Interviewer: What surface of the target does this binder cover?

Designer: The target is a limonene-1,2-epoxide hydrolase family protein from Nocardioides. The binder, a three-helix miniprotein, covers a largely hydrophobic pocket lined by strands and flanked by helices and loops, with arginines around the rim. Structures and effects on binding alike are computed rather than measured, so they may be mistaken.

Interviewer: Here is the target: MTDSTVVVRDFLSLLENGRAAEAVEMLTPDAQWRNTGLPTLRGRRMRRVLLDLERRHIRFRADMHHLAADGDVVLTDRTDFLRIGRWEASFWVCGTFHVRAGRIELWDDHYAMGNVLAGSLVGLAKMVTRR

And here is the starting binder: GILFFLYVAKYAAKFFKKRVNGNSPKSKEFLEALDEASEVVEDADDDLDEDVVAFGAGQAVPLFATFVALEKEDD

Modelled complex:
């Protein structure tokens, strides 16, 4: 039985390396993607968004500060970076994953709206000041 | 952060397209990045809680507009 923390690390690593087609195979068919204040994406729609990141050259990276499992629930404390072209934004996020039979059935991210606004503004400032 | 980045870009792109032209090279580049990111979630029609999404997007957009305007001062 694969350790649930390994499943989550592998999933995020695949997304970071532009291997979205492999990453979506690590989801259950009915996987849910929850984000504070946003609609839940499910199944086919969740997969389409993840595949579209690669198609549109939107790069993702996560700095994992802490990762711990409580059975099939994986708790993460991370900073996510999203880049398109020269614009990069970063967001501190605490997220929960539910793993079932070696695949992710829930990705539930929580963050404060102020932190998202601040990270977007820092990303804009970096974009404007880079040469 | 993936979905939040995409939805912020979606609502910021809609806001900026109605209100600014993006005349400077830097503001034009930023608006193009917003537009490209927003297209990821434009194709994924969904039943949004419009009140929640509109409130969050409304809070973010004035700050982005301020930075775009300040960027124009460098031209």
């Amino acid at each position: 039985m694969t350790d649930s923390t390994v499943v989550v690390r592998d999933f995020l690593s695949l997304l970071e390396n532009g291997r979205a087609a492999e990453a979506v195979e690590m989801l259950t068919p009915d996987a849910q993607w929850r984000n504070t204040g946003l609609p839940t994406l499910r199944g086919r729609r969740m997969r389409r968004v993840l595949l579209d990141l690669e198609r549109r050259h939107i790069r993702f990276r996560a700095d994992m500060h802490h990762l711990a499992a409580d059975g099939d629930v994986v708790l993460t404390d991370r900073t996510d970076f999203l880049r398109i072209g020269r614009w990069e934004a970063s967001f501190w996020v605490c997220g929960t994953f539910h793993v079932r039979a070696g695949r992710i059935e829930l990705w539930d991210d929580h963050y404060a709206m102020g932190n998202v606004l601040a990270g977007s503004l820092v990303g804009l400032a970096k974009m404007v000041t880079r040469r | 952060g993936i979905l939040f980045f995409l939805y912020v870009a979606k609502y910021a792109a809609k806001f900026f397209k109605k209100r600014v032209n993006g005349n400077s090279p830097k503001s034009k580049e930023f608006l193009e990045a917003l537009d490209e990111a927003s297209e990821v979630v434009e194709d994924a029609d969904d039943d949004l809680d419009e009140d929640v999404v509109a409130f969050g997007a409304g809070q973010a957009v004035p700050l982005f507009a301020t930075f775009v305007a300040l960027e124009k001062e460098d031209d």

Mutations are always in the binder, and the residues they touch are the target's. Each step is compared with the parent, the best design so far. What does A33F/E39D do?

Designer: Both sit in helix 2, where Ala33 rests on Trp87 and Glu39 forms a salt bridge with Arg56. Predicted binding is essentially unchanged, so the parent stays. Phe33 also reaches Ile84 and Gly85, and Asp39 keeps the bridge. There seems to be room for a ring, without a clear reward.

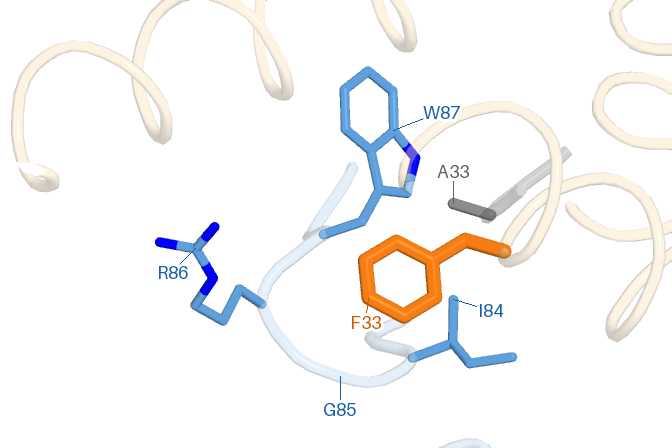
A33F beside target Ile84, Gly85, Arg86 and Trp87, with the old side chain gray, the new one orange and target residues blue. Throughout, dashed lines are the polar contacts of just the one model drawn; the text follows the consensus of the predictions, so the two can differ.

Interviewer: What about G1N/F5I?

Designer: The backbone of Gly1 hydrogen-bonds to Asp80 and Asp109, while Phe5, in helix 1, lies against Leu82, Ile84, Trp87, Ala89 and Phe91. The pair underperforms in silico, and no reliable pose emerges. Asparagine may crowd the tip, or isoleucine may fill the ring's space poorly.

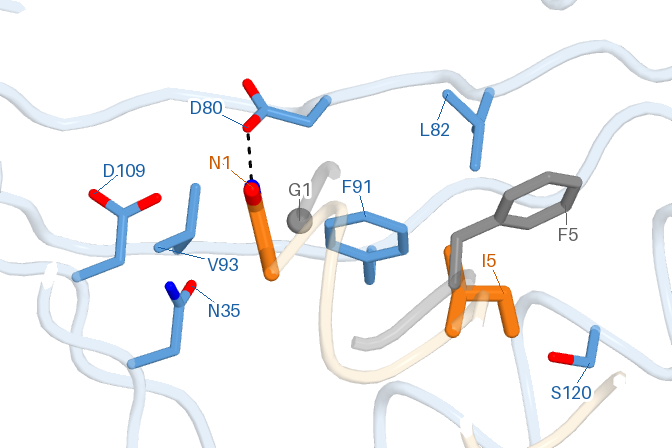
G1N/F5I with target Asp80, Leu82, Phe91 and Asp109.

Interviewer: And L6W/D46M/A60K?

Designer: Leu6 touches Leu53. Asp46, in the loop after helix 2, and Ala60, in helix 3, have no lasting target contact. Predicted binding is weaker, with the binder's placement uncertain. Tryptophan could be too bulky, though the other mutations might disturb the binder's own fold.

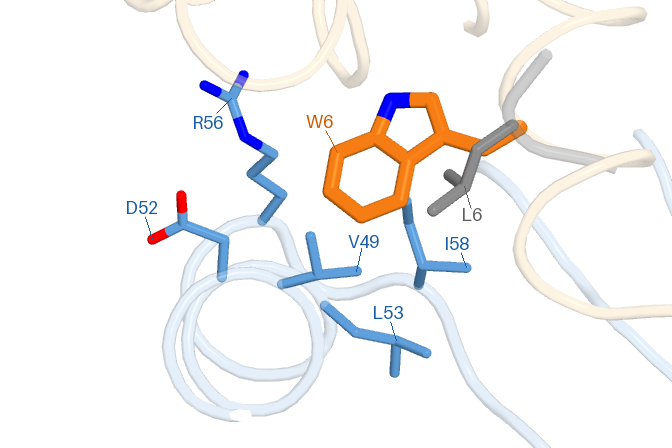
L6W near target Val49, Leu53 and Arg56.

Interviewer: How does V53A/L63Y/F67E fare?

Designer: All are in helix 3. Val53 has no regular partner on the target, Leu63 meets Leu121, and Phe67 meets Leu124. The set is computed to be unfavorable and gives no trustworthy pose. Putting a charge against leucine is one plausible cost.

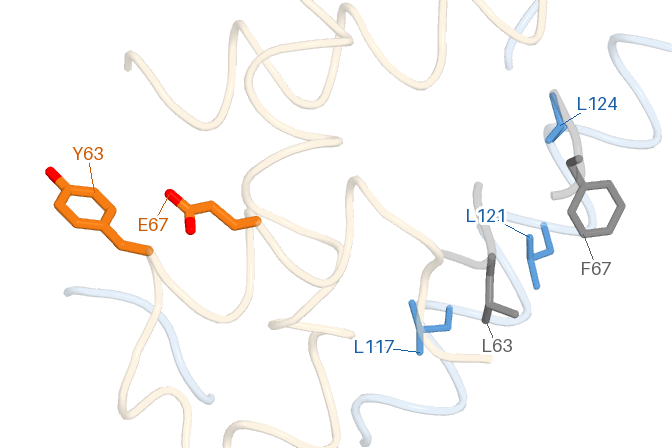
L63Y/F67E, laid onto the parent's pose, with target Leu117, Leu121 and Leu124.

Interviewer: What happens with A33E/D46E?

Designer: Ala33 sits on Trp87, and Asp46 makes no consistent contact. This step is predicted to diminish binding, leaving the pose unsettled. Since the change at 46 is conservative, I suspect the new charge beside Trp87.

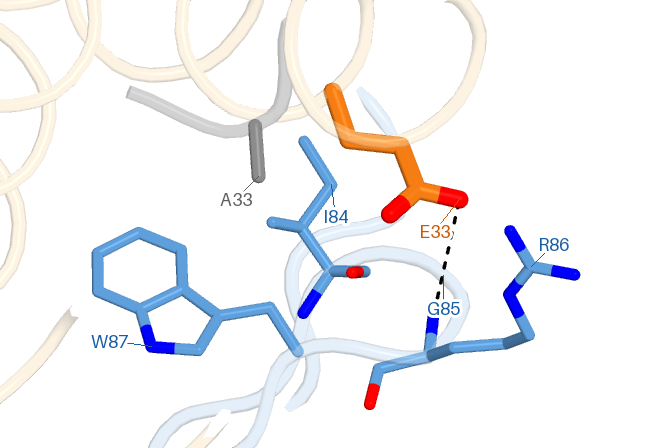
A33E near target Ile84, Arg86 and Trp87.

Interviewer: And L3P/A54K/G56F?

Designer: Leu3, near the start of helix 1, contacts Trp33, Asn35 and Leu41. Ala54 and Gly56, in helix 3, do not engage the target. Predicted binding is stronger, and this becomes the parent. Pro3 keeps leucine's partners, Phe56 reaches Leu38, and Lys54 stays free. The binder's Thr66 also gains Leu124, while its Ile2 loses Trp107. Proline often suits a helix's first turn, and phenylalanine adds hydrophobic contact, so either could contribute.

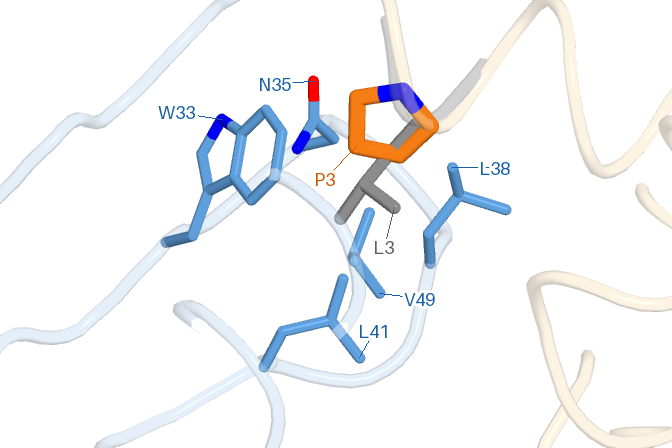
L3P with target Trp33, Asn35 and Leu41.

Interviewer: From that parent, what does I2E/F4Y/F30W do?

Designer: Ile2 nestles among Trp33, Leu53, Phe60 and Leu82. Phe4 touches Leu38, Tyr111, Met113 and Val116, and Phe30 leans on Trp87. Predicted binding is much weaker, with no dependable pose. Burying glutamate among hydrophobic side chains is the likeliest penalty, but the mutations cannot be separated here.

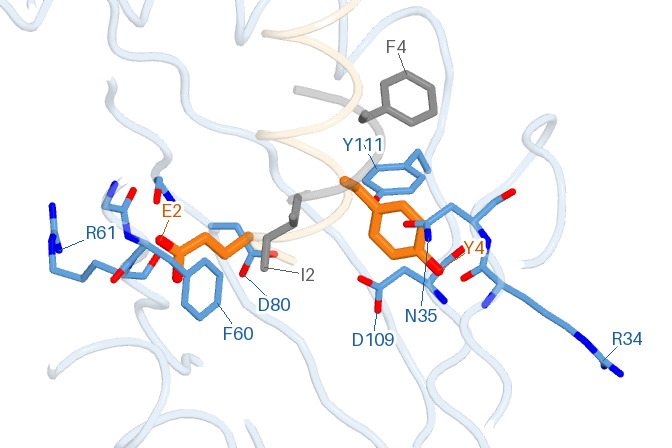
I2E/F4Y, laid onto the parent's pose, with target Asn35, Phe60, Asp80 and Tyr111.

Interviewer: What about L48E/Q59F?

Designer: Leu48, in the loop, covers Leu38 and Pro39, while Gln59, in helix 3, only grazes Val116, Leu117 and Ser120. The variant underperforms in silico. Phe59 settles against Val116 and Leu117, but Glu48 loses hold of the target. The lost hydrophobic cover may outweigh the ring's gain.

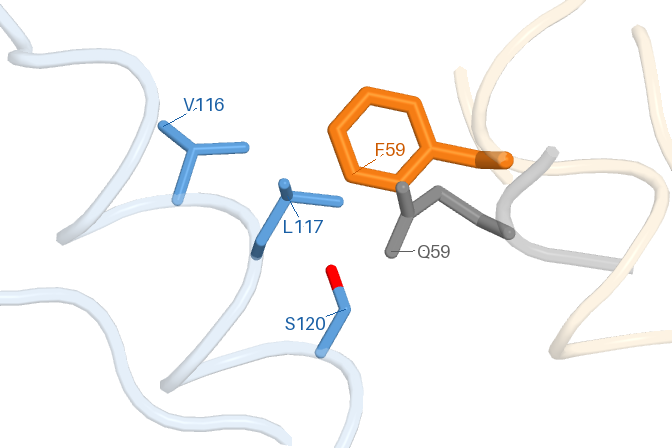
Q59F with target Val116, Leu117 and Ser120.

Interviewer: And V40K/D47M?

Designer: Val40, late in helix 2, contacts Val49 and Asp52, and Asp47 brushes Pro39. The pair is computed to be unfavorable. Lys40 hydrogen-bonds to the backbone of Arg56 and touches Ile58 and Ile84, while Met47 meets Pro39. However, the binder shifts, and its Gly1 loses hydrogen bonds to Asp80 and Tyr111. The new contacts seem to come at the expense of the original fit.

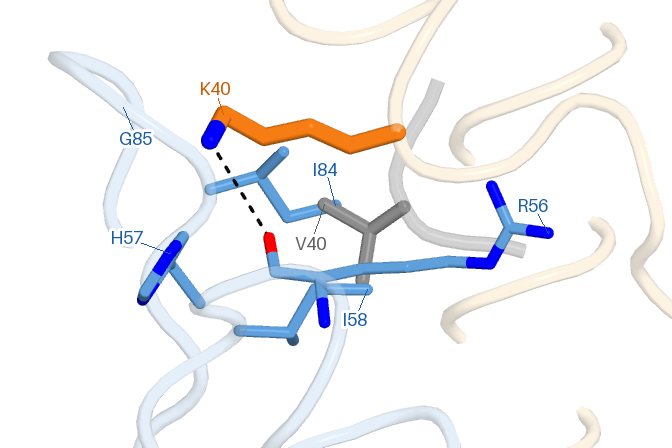
V40K near target Arg56, Ile58 and Ile84, with the old binder laid onto the new pose.

Interviewer: How does I2V/L6F turn out?

Designer: Ile2 occupies the pocket around Trp33 and Phe60, and Leu6 now lightly touches Val49 and Ile58. This is predicted to diminish binding sharply, and no pose is convincing. Valine may leave a gap, or phenylalanine may crowd position 6, as tryptophan might have.

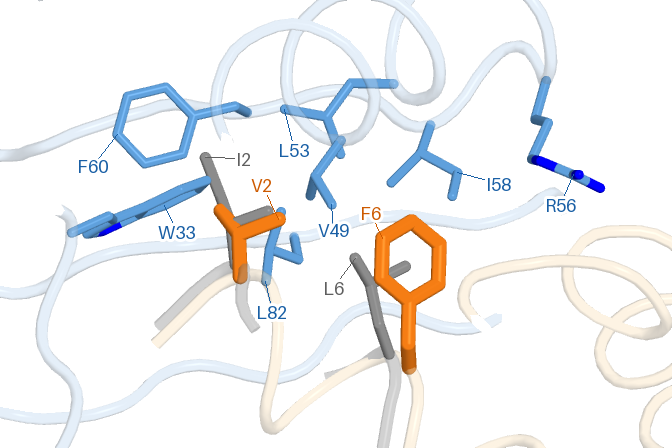
I2V/L6F with target Trp33, Leu53, Ile58 and Phe60.

Interviewer: And I2L/E36I/A37F?

Designer: Ile2 is in that same pocket. In helix 2, Glu36 forms a salt bridge with Arg56, and both it and Ala37 touch Ile84. The variant underperforms badly in silico and has no reliable placement. The pocket may need isoleucine's particular shape, although removing the bridge or enlarging residue 37 could also explain it.

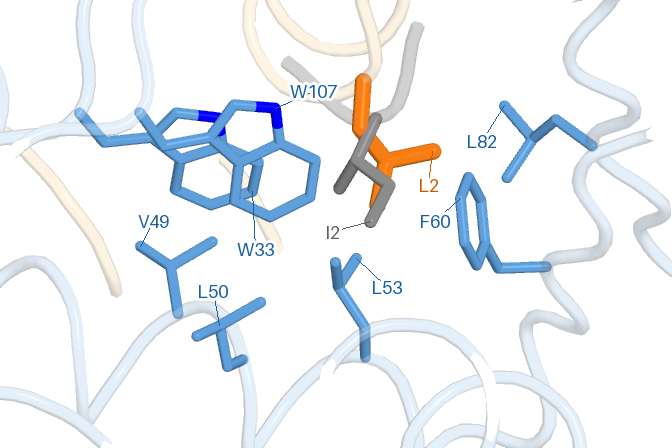
I2L with target Trp33, Leu53, Phe60 and Leu82.

Interviewer: What does Y7F/F30G do?

Designer: Tyr7, in helix 1, lies on Leu38 and Pro39, and Phe30 on Trp87. Predicted binding is weaker. Phe7 retains only Leu38, and Gly30 just skims Met127. Glycine gives up the aromatic packing and tends to loosen helices, which probably costs more than the missing hydroxyl.

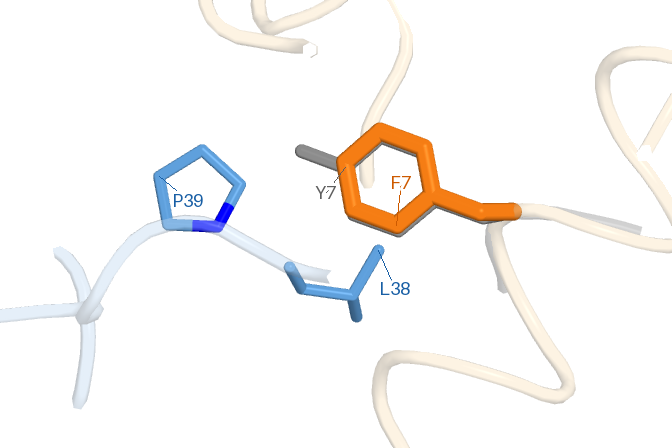
Y7F with target Leu38 and Pro39.

Interviewer: And P3Q/Y7L/E42G?

Designer: Pro3 contacts Trp33, Asn35 and Leu41, Tyr7 covers Leu38 and Pro39, and Glu42, in the loop, grazes Arg45. The set is computed to be strongly unfavorable. Gln3 keeps the same neighbors, but Leu7 hardly reaches Leu38 and Gly42 touches nothing consistently. The binder moves, and its Gly1 loses Asp80 and Tyr111. Losing proline's rigidity or tyrosine's reach might unseat helix 1.

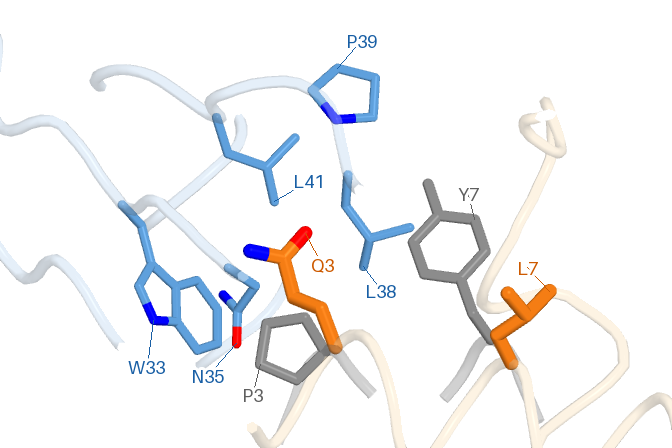
P3Q/Y7L with target Trp33, Asn35, Leu38 and Pro39.

Interviewer: What about F4Y/T66A?

Designer: Phe4 sits among Leu38, Tyr111, Met113 and Val116, and Thr66, in helix 3, touches Leu124. This variant outperforms the parent in silico and replaces it. Tyr4 hydrogen-bonds to the backbone of Thr36 and adds Asn35 and Phe91, though it loses Met113. Ala66 keeps Leu124. The hydroxyl plausibly anchors the ring, while alanine may steady its helix. That points to I2E or F30W as the earlier trouble when F4Y accompanied them.

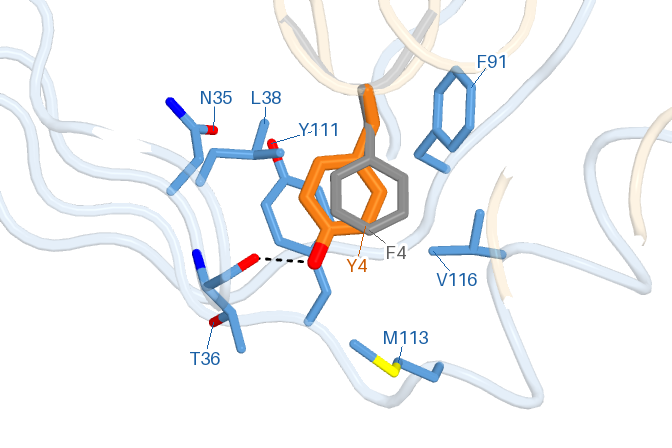
F4Y with target Asn35, Thr36, Leu38 and Tyr111.

Interviewer: How does A44F/E50D compare?

Designer: Ala44, in the loop, just brushes Arg45, and Glu50, in helix 3, has no stable target contact. Predicted binding is far weaker. Phe44 meets Val49 and Asp50 stays unengaged, but the pose shifts and the binder's Tyr4 loses its bond to Thr36. The contacts do not reveal which mutation drives the shift.

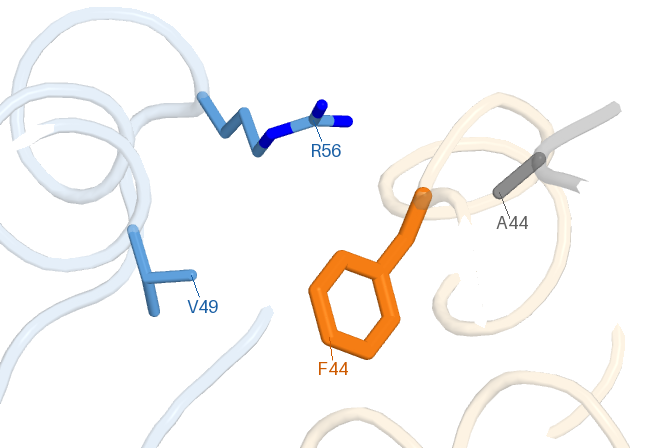
A44F near target Val49 and Arg56, with the old binder laid onto the new pose.

Interviewer: And A44F/V52M?

Designer: Ala44 again only brushes Arg45, while Val52, in helix 3, touches Gly37. This pair is predicted to boost binding and becomes the parent. Phe44 lies against Leu41, Arg45, Arg48 and Val49, and Met52 extends to Met113. Arginine's long side chain can pack against a ring, so both mutations may add useful contact. The opposite outcomes for A44F suggest that its companion matters: Met52 may help, Asp50 may hurt, or both.

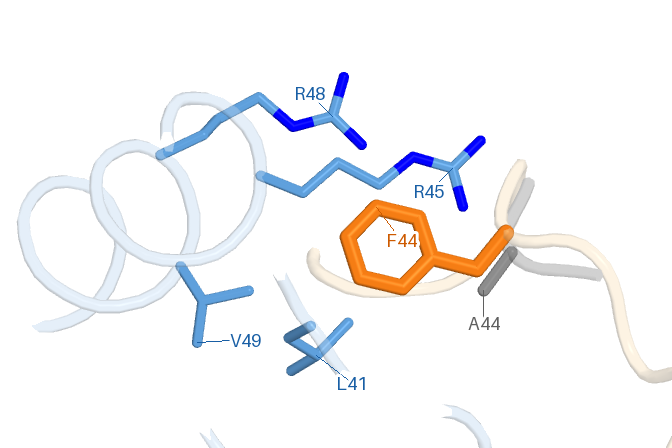
A44F with target Leu41, Arg45, Arg48 and Val49.

Interviewer: What does A33D/E42D do?

Designer: Ala33 now rests on Ile84, and Glu42 has no persistent contact. The pair is computed to be unfavorable. Asp33 still touches Ile84 and Asp42 stays free, but the binder's Phe44 loses Arg48, its Ala66 loses Leu124 and its Glu73 loses a salt bridge with Arg131. As with glutamate, an acid at 33 may suit this hydrophobic spot poorly.

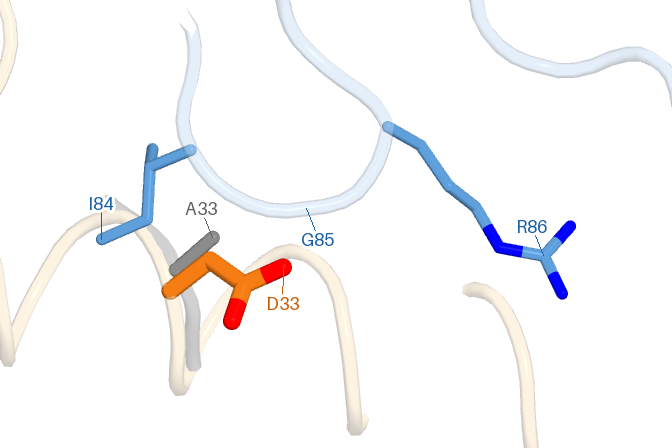
A33D near target Ile84, Gly85 and Arg86.

Interviewer: And F5M/D47Y?

Designer: Phe5 spans Ile58, Leu82, Arg83, Ile84, Trp87, Ala89 and Phe91, while Asp47 makes no steady contact. The variant underperforms by a wide margin in silico. Met5 keeps only Leu82, Ala89 and Phe91, Tyr47 meets Arg45, and the binder shifts. A flexible chain probably cannot fill the space as the broad ring does.

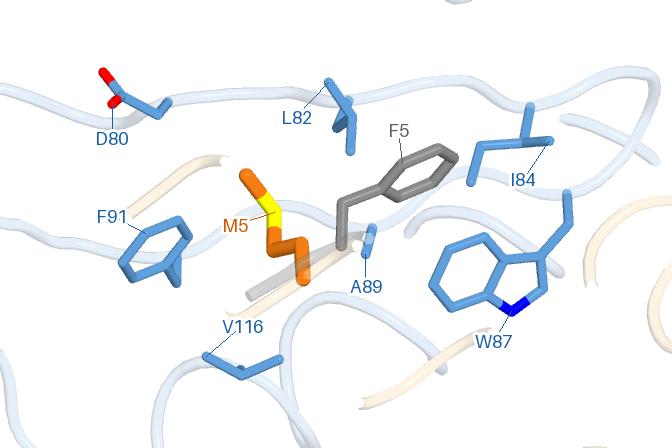
F5M with target Leu82, Ile84, Trp87 and Phe91.

Interviewer: What about V41L/D74N?

Designer: Neither Val41, in helix 2, nor Asp74, in helix 3, engages the target. The pair is predicted to diminish binding greatly. Leu41 reaches Ile84 and Asn74 stays free, but the pose changes, separating the binder's Gly1 from Asp80 and Tyr111. Leucine may push the binder out of position, though the contacts hardly explain so large an effect.

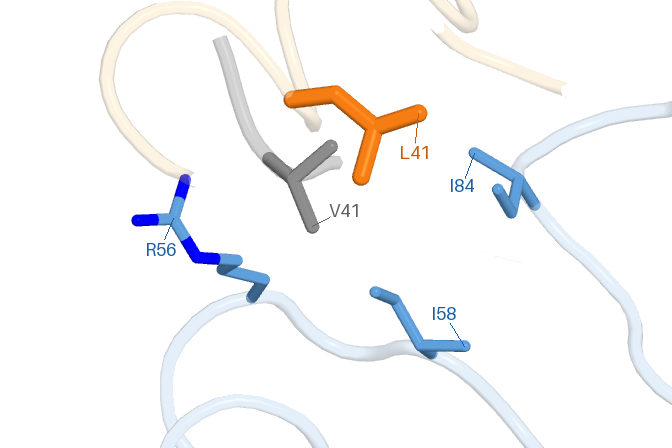
V41L near target Arg56, Ile58 and Ile84, with the old binder laid onto the new pose.

Interviewer: Which design comes out best overall?

Designer: The one carrying L3P/F4Y/A44F/V52M/A54K/G56F/T66A. Its modelled interface is confident, and its predicted binding is much stronger than the starting binder's.

Its sequence is: GIPYFLYVAKYAAKFFKKRVNGNSPKSKEFLEALDEASEVVEDFDDDLDEDMVKFFAGQAVPLFAAFVALEKEDD

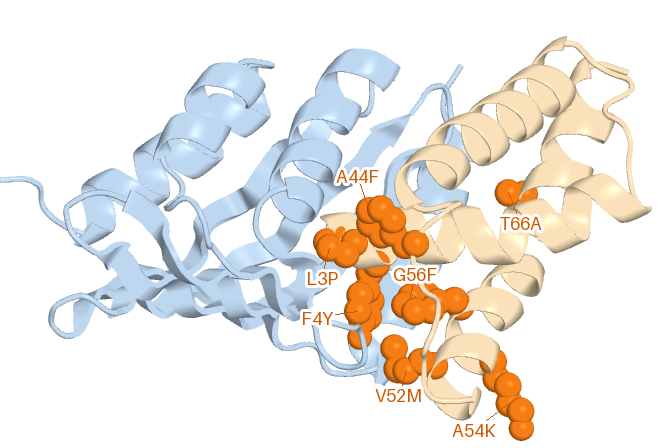
The final complex, with the target pale blue, the binder pale orange and the side chains that differ from the start as orange spheres.

Interviewer: So what does this target want from a binder?

Designer: The predictions favor a snugly seated start to helix 1. That means glycine at 1 bonding to Asp80 and Tyr111, isoleucine at 2 in the hydrophobic pocket, proline at 3 against Trp33, tyrosine at 4 reaching the backbone of Thr36, and phenylalanine at 5 beside Leu82 and Trp87.

Around that core, they favor hydrophobic cover from the binder's Tyr7, Leu48 and Phe56 on Leu38, its Phe30 on Trp87, its Phe44 by Val49 and its Met52 by Met113. Acids at binder positions 29, 36, 39, 43 and 73 pair with the target's rim arginines.

Since the mutations come in groups, each preference is an inference. Still, the predictions argue against replacing the binder's Ile2 or Phe5, enlarging its Leu6, putting acids at 33 or 48, and gaining an outer contact at the price of moving helix 1.